# Side-chain replacements in a minibinder for a Microvirga DUF1311 protein

The target was a DUF1311 domain-containing protein from Microvirga.

Target sequence: MRTAVGVWTLALLALGAPSAFAAPPALPQYAIKEWCAFAATLNKQEAKAIHEGCLSQEQKSYSLVKARWDFLPDDIRRRCIPASRRGHYGSYFVLRMCIWGELPDERKHELVER

Starting binder: LLKILKAVLEQIGKQAGSKDEEFKEFYAKAEKLADKAEENGESDDEIDKLIALIFELFAKFHNYLFN

Structure prediction before any mutation:
Amino acid sequence: MRTAVGVWTLALLALGAPSAFAAPPALPQYAIKEWCAFAATLNKQEAKAIHEGCLSQEQKSYSLVKARWDFLPDDIRRRCIPASRRGHYGSYFVLRMCIWGELPDERKHELVER
Amino acid sequence: LLKILKAVLEQIGKQAGSKDEEFKEFYAKAEKLADKAEENGESDDEIDKLIALIFELFAKFHNYLFN
């Protein structure tokens, strides 16, 4: 009679009882006005266009990411949050692009408006 | 991050017609900046400048946007 059967059932008890995991990470709250003000300093000649483009894209990116956040794979959320940090700031645009880049091709449309 | 931004630029380039000379000059500038960032080990300063350039592109060329 194999003794491995008894050991296997004991290992199953130790491994087969997954605890309730912590909730998936919440969508970060970023200070978009500060980030866009910084982005506008990077080329003074085009500061107005950069600032307007930044605010528009950050707001769009927030809306798209927020609408899908709870349906994203957990590993993508966890990897893309750190990637979205720009120094002292966070960027929903960078977060959106990270998620878009990591999603399978059939899901990438979720992060792009028509 | 730089790889993702280059992919975004490639999508924008595929969606743009080849007839807008101002857009083509802007796109070439963005590609040059992305190449420079890659050569410099993806420095934060160069990546942030590329992101700002992409924001400028979205403000100026609505019809060619990724979105």

Every structure and outcome here reflects a computed view of the interface, and none was measured at the bench.

## 1. Q11K and A52Q

The Q11K and A52Q replacements greatly reduced predicted affinity, so the starting binder remained the parent sequence. Binder Lys11, in helix 1, lay against target Trp100 as the glutamine had. In helix 3, Gln52 still met target Leu42 and Ile50, but binder Asp48 lost target Phe38 and binder Phe55 lost Ile50. A longer, polar side chain may have crowded a greasy spot suited to alanine, though the lysine could also have contributed.

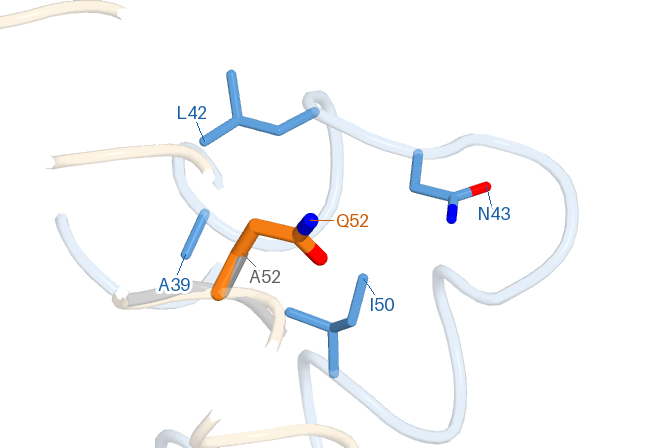
Close-up of A52Q, with the old side chain in gray, the new one in orange, and target Ala39, Leu42, Asn43 and Ile50 in blue. Throughout, dashed lines are the polar contacts of just the one model drawn; some don't hold up in repeat predictions, and the text doesn't count them.

## 2. F58L and A59R

The F58L and A59R mutant was predicted to bind worse and was set aside. In helix 3, Leu58 kept target Phe93 but lost the ring's contact with Gln57. Arg59 stayed against target Ala49 and added a salt bridge to Glu46. Further along, target Arg86 traded binder Asp44 and Asp48 for Glu42, and binder Ala52 left target Leu42. The new ion pairs apparently did not repay these losses.

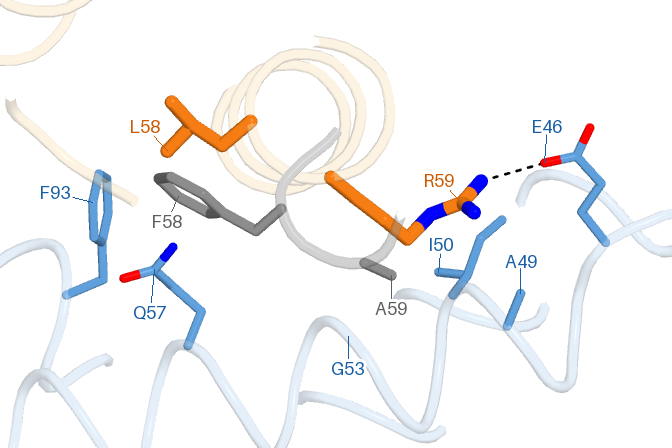
Close-up of A59R and F58L with target Glu46, Ala49, Gln57 and Phe93.

## 3. A7L and N67Y

For A7L with N67Y, the short version was likely no change in binding, and the parent sequence stayed. Leu7, in helix 1, rested on target Trp100 as alanine had. The binder's terminal Asn67 had only grazed the target, whereas Tyr67 made backbone hydrogen bonds to target Arg96 and Glu113. Its neighbor Phe66 meanwhile came away from target Met97 and Trp100, so gains and losses may have canceled.

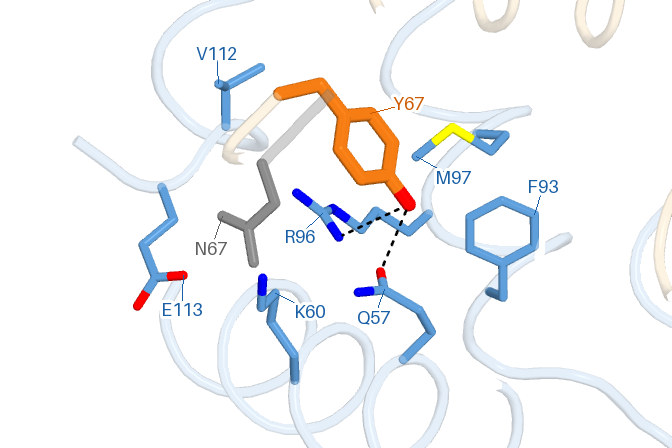
Close-up of N67Y with target Gln57, Lys60, Arg96 and Glu113.

## 4. I4V and A52N

Next came I4V with A52N, which made modelled binding much worse and was dropped. The mutant had no reliable placement on the target, so only the old contacts could be read. Binder Ile4, in helix 1, had covered target Met97 and Cys98, and valine offered less hydrocarbon for that job. Asparagine again put a polar amide where binder Ala52 had met target Leu42 and Ile50.

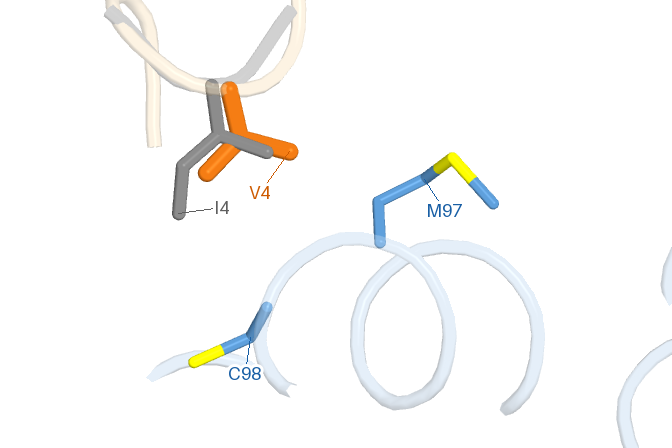
Close-up of I4V, laid onto the parent's pose, with target Met97 and Cys98.

## 5. I4M and A52M

With I4M and A52M, predicted binding deteriorated sharply against the parent sequence, which was retained. Again the binder's position was uncertain. Methionine is hydrophobic, so polarity could not be the whole story for mutants at these two sites. Size seemed a likelier problem at binder position 52, although a flexible chain in place of branched Ile4 might also have fitted target Met97 and Cys98 poorly.

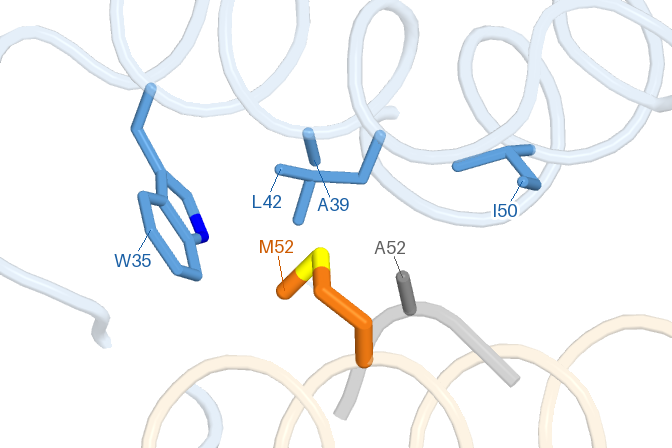
Close-up of A52M with target Trp35, Ala39, Leu42 and Ile50.

## 6. D48P and F55Y

There was reason to expect that D48P and F55Y made binding far weaker; no dependable complex emerged, and neither was kept. Binder Asp48 had leaned on target Phe38 and paired with Arg86. Proline removed that charge and tends to disrupt a helix. Binder Phe55 had nestled among target Trp35, Ala39, Ile50, Gly53, Cys54, Gln57 and Phe93, where an added hydroxyl may have lacked room or a partner.

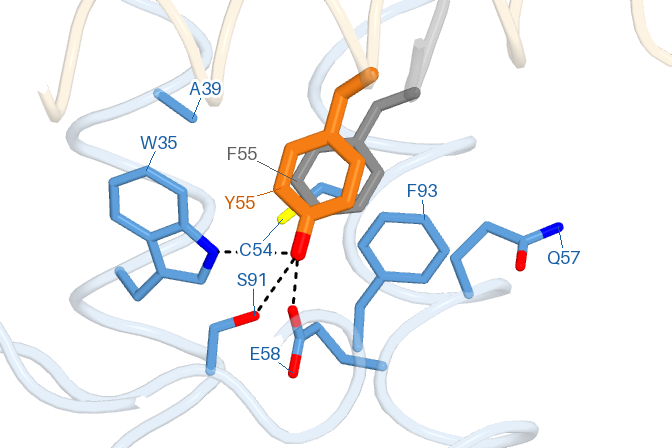
Close-up of F55Y with target Trp35, Ala39, Cys54, Gln57, Glu58 and Phe93.

## 7. A52L and F55M

The A52L and F55M replacements greatly lowered predicted affinity and were discarded. The binder shifted on the target: Leu52 left target Leu42 and reached Trp35 and Ala39, both former partners of binder Phe55. Met55 sat against target Cys54, Gln57, Glu58 and Phe93, and binder Ile4 lost target Met97. Despite fresh contacts elsewhere, swapping a small residue and a broad ring for two medium-sized chains seemed to spoil the fit.

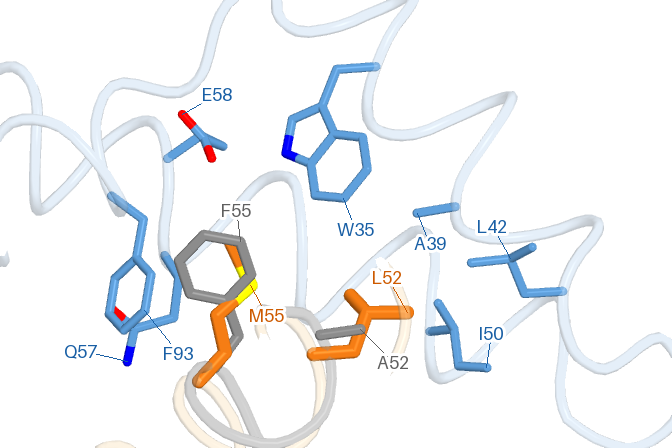
Close-up of F55M and A52L, with the parent binder laid onto the mutant's pose, showing target Trp35, Ala39, Leu42, Ile50 and Phe93.

## 8. Q11E and D44E

The Q11E and D44E mutant was predicted to bind better and became the parent sequence. Binder Glu11 still lay on target Trp100, and Glu44, in helix 3, kept the salt bridge to target Arg86. With the same partners before and after, the contacts did not explain the gain. Glutamate's longer reach or its greater liking for helices than aspartate might have helped, but neither replacement was tested alone.

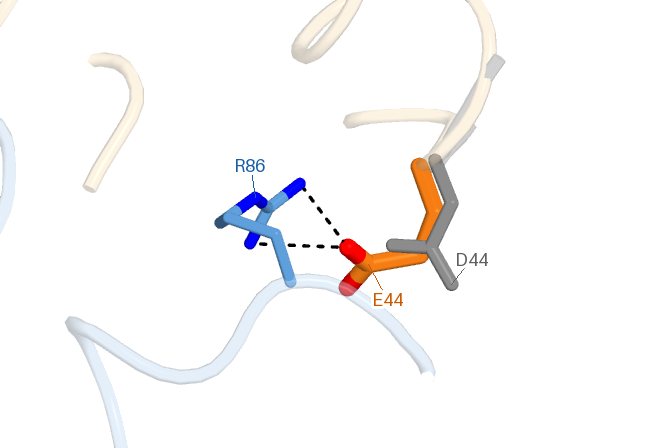
Close-up of D44E with target Arg86.

## 9. L1F and F66H

L1F with F66H likely meant much worse binding, and the pair was not kept. At the binder's N terminus, Phe1 added target Ala83 and Arg86 to leucine's contact with Val94. In the C-terminal loop, however, His66 gave up phenylalanine's packing against target Met97, Trp100 and Val112 and its backbone hydrogen bonds to Gln57 and Arg96. Binder Val8 and Glu11 also left Trp100, and Glu42 displaced Glu44 as the partner of Arg86. A smaller, more polar ring plausibly suited the hydrophobic patch less well.

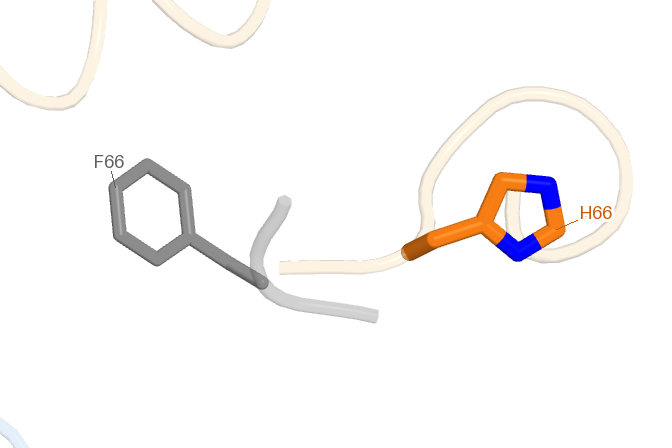
Close-up of F66H, with the parent binder laid onto the mutant's pose and no target residues drawn.

## 10. D48W and E56Y

Then came D48W with E56Y, which worsened predicted binding severely and was abandoned without a credible docked structure. Tryptophan removed the charge with which binder Asp48 had paired with target Arg86, and brought considerable bulk. Tyrosine removed the like-charge approach of binder Glu56 to target Glu46, but any relief was evidently outweighed.

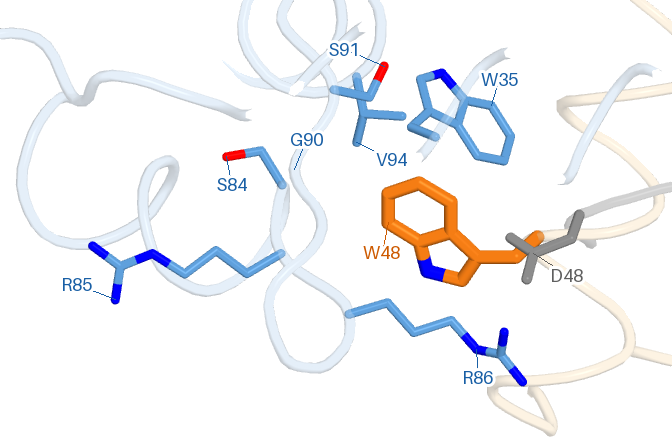
Close-up of D48W with target Trp35, Arg86, Gly90 and Val94.

## 11. A7K and F66W

With A7K and F66W, computed binding held steady, and the parent sequence stayed. Binder Lys7 touched target Trp100, as alanine and leucine had, suggesting a tolerant position. Trp66 preserved the packing on target Met97, Trp100 and Val112, though not the backbone hydrogen bonds, while binder Asn67 moved its backbone bond from target Lys60 to Arg96. The patch seemed able to accept a larger aromatic ring.

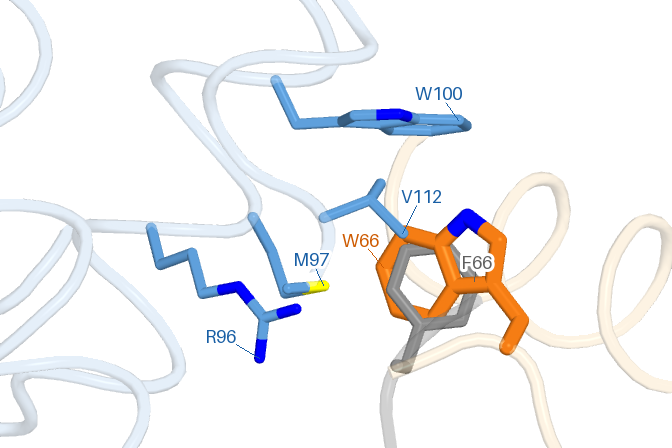
Close-up of F66W with target Arg96, Met97, Trp100 and Val112.

## 12. I51D and N67V

I51D and N67V were expected to make binding far weaker; the complex could not be placed with confidence, and both were dropped. Binder Ile51, in helix 3, had lain against target Trp35 and Val94, where a carboxylate would probably be costly to bury. Binder Asn67 had bonded to target Lys60 through the backbone, and tyrosine had been tolerated there, making the aspartate the stronger suspect.

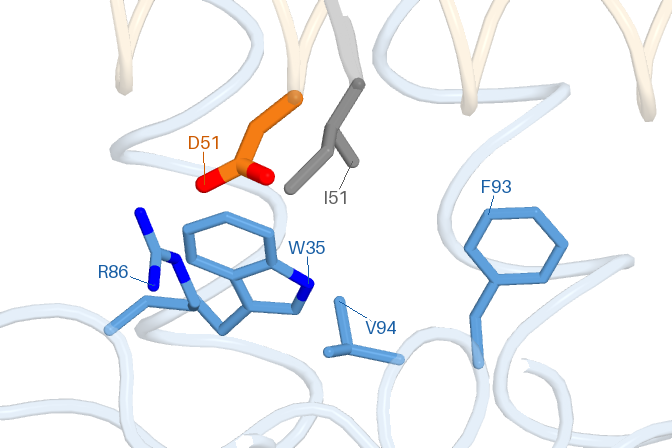
Close-up of I51D, laid onto the parent's pose, with target Trp35, Arg86, Phe93 and Val94.

## 13. D48Y and E56P

The D48Y and E56P replacements cut predicted affinity drastically, gave no trustworthy pose and were not retained. Tyrosine, like tryptophan, could not reproduce the salt bridge from binder Asp48 to target Arg86. Proline at binder position 56, opposite target Glu46, also risked kinking helix 3 right beside Phe55. Either could have been enough.

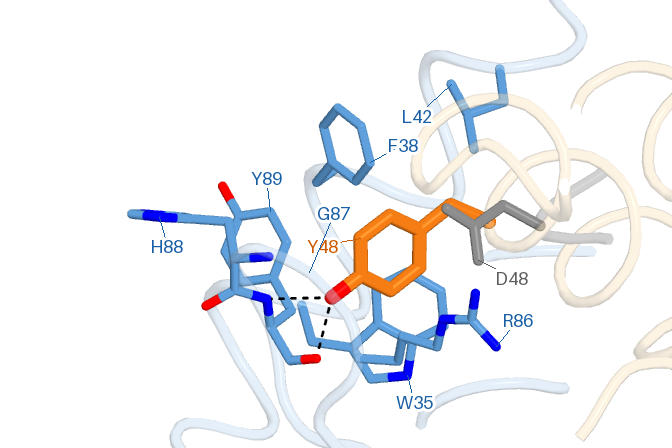
Close-up of D48Y with target Trp35, Phe38, Leu42 and Arg86.

## 14. K60R and H62K

The K60R and H62K mutant was modelled to bind better and took over as the parent sequence. Binder Arg60, in helix 3, maintained lysine's salt bridge to target Glu46. Position 62, in the following loop, made no lasting target contact as either residue. Arginine's guanidinium may have engaged the carboxylate more favorably, or the added charge at 62 may have helped from a distance; the contacts could not settle it.

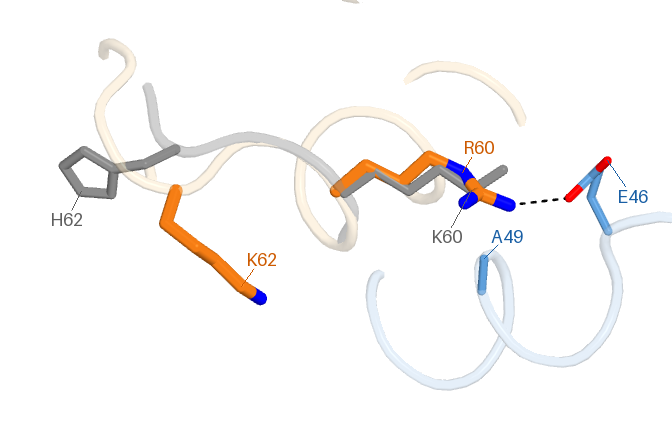
Close-up of K60R and H62K with target Glu46 and Ala49.

## 15. D48V and A59G

For D48V with A59G, the likely result was much worse binding, and the parent sequence stood. Binder Val48 touched target Trp35 and Arg86 but lost Phe38 and the salt bridge. Gly59 merely brushed target Ala49, on which alanine had rested. Binder Leu1, Glu11 and Leu65 also lost target Arg86, Trp100 and Val112, respectively. Both new residues favor helices less than alanine does, and a looser helix 3 may have compounded the lost charge.

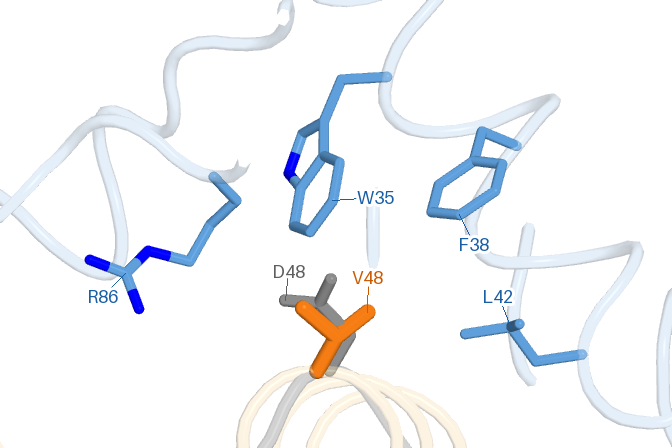
Close-up of D48V with target Trp35, Phe38, Leu42 and Arg86.

## 16. E56A and N63L

E56A with N63L worsened computed binding and was set aside. Binder Ala56 escaped the like charge of target Glu46 and settled against Ala49 and Ile50, while loop position 63 had no consistent target contact before or after. Yet binder Phe66 lost its packing and backbone bond with target Arg96, and Asn67 lost its hydrogen bond to Gln57. Leu63 may have rearranged the tail, so this did not prove that the glutamate was needed.

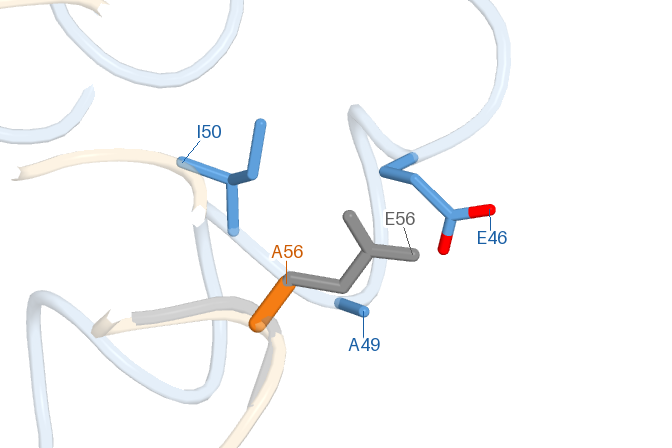
Close-up of E56A with target Glu46, Ala49 and Ile50.

## 17. I4V and Y64K

With I4V and Y64K, predicted binding deteriorated, and the parent sequence was kept. The shorter binder Val4 held target Met97 but no longer reached Cys98. Neither residue at loop position 64 engaged the target steadily, so the lost packing was the visible explanation, though tyrosine might have supported the binder's own fold. The milder penalty here suggested that A52N had contributed to the earlier collapse with I4V.

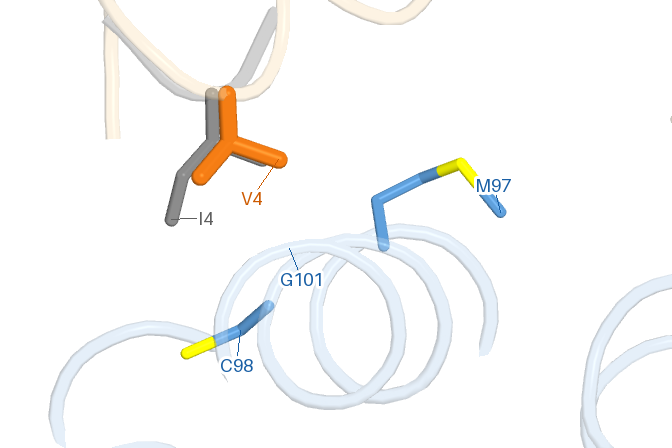
Close-up of I4V with target Met97, Cys98 and Gly101.

## 18. L1Y and I51D

L1Y and I51D were expected to weaken binding greatly, and the mutant, which found no convincing placement, was discarded. Binder Leu1 had tucked against target Arg86 and Val94, where tyrosine may have been too bulky. Aspartate again replaced the hydrophobic contact of binder Ile51 with target Trp35. The same result with two different companions pointed toward I51D without isolating it.

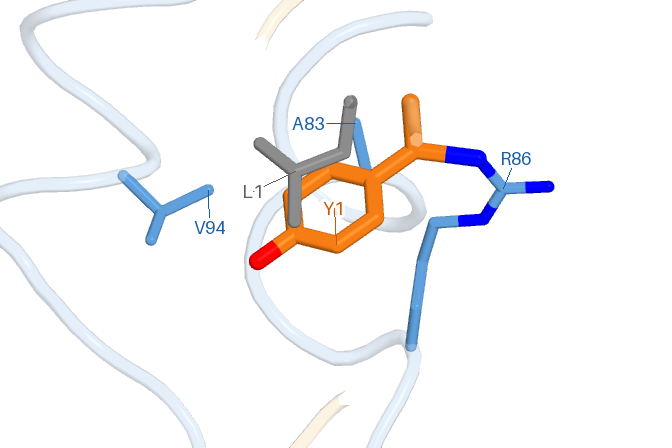
Close-up of L1Y with target Ala83, Arg86 and Val94.

## The resulting design

The best design was mutant 14, carrying Q11E, D44E, K60R and H62K. It was predicted to bind better than the starting binder, with a confidently modelled interface.

Final binder: LLKILKAVLEEIGKQAGSKDEEFKEFYAKAEKLADKAEENGESEDEIDKLIALIFELFARFKNYLFN

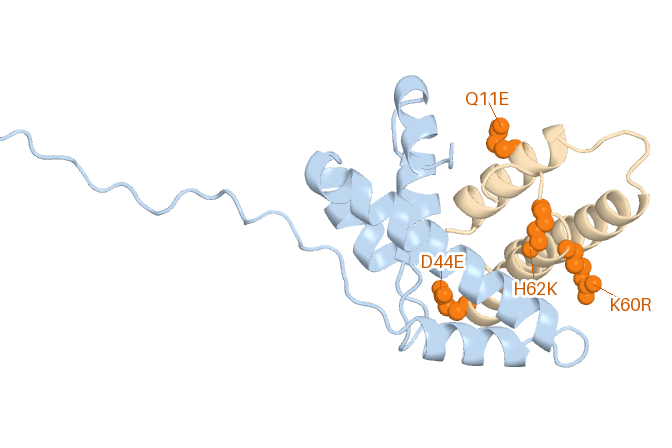
The whole final complex, with the target in pale blue, the binder in pale orange and side chains that differ from the start as orange spheres.

## What this target wants from a binder

The predictions favored a hydrophobic center on binder helix 3: Phe55 among target Trp35, Ala39, Cys54 and Phe93, Ile51 on Trp35, and Ile54 and Phe58 on Phe93. Small alanines suited position 52, against target Leu42 and Ile50, and position 59, against Ala49. Complementary charges flanked this center, with binder Glu44 and Asp48 facing target Arg86 and binder Arg60 facing Glu46.

Around target Val94, Met97, Cys98 and Trp100, they favored aliphatic binder Leu1, Ile4 and Val8, with Glu11 alongside. Position 66 did best with phenylalanine or tryptophan, whereas positions 7 and 67 seemed more forgiving.

They disfavored enlarging binder Ala52, removing the acid at 48, putting charge at 51, changing Phe55, shortening Ile4, and placing proline or glycine in helix 3. Removing the like charge at Glu56 never paid off in the pairs tried. Because every mutant carried two replacements, these preferences remain inferences, but both predicted gains came from modest polar changes that left the hydrophobic center intact.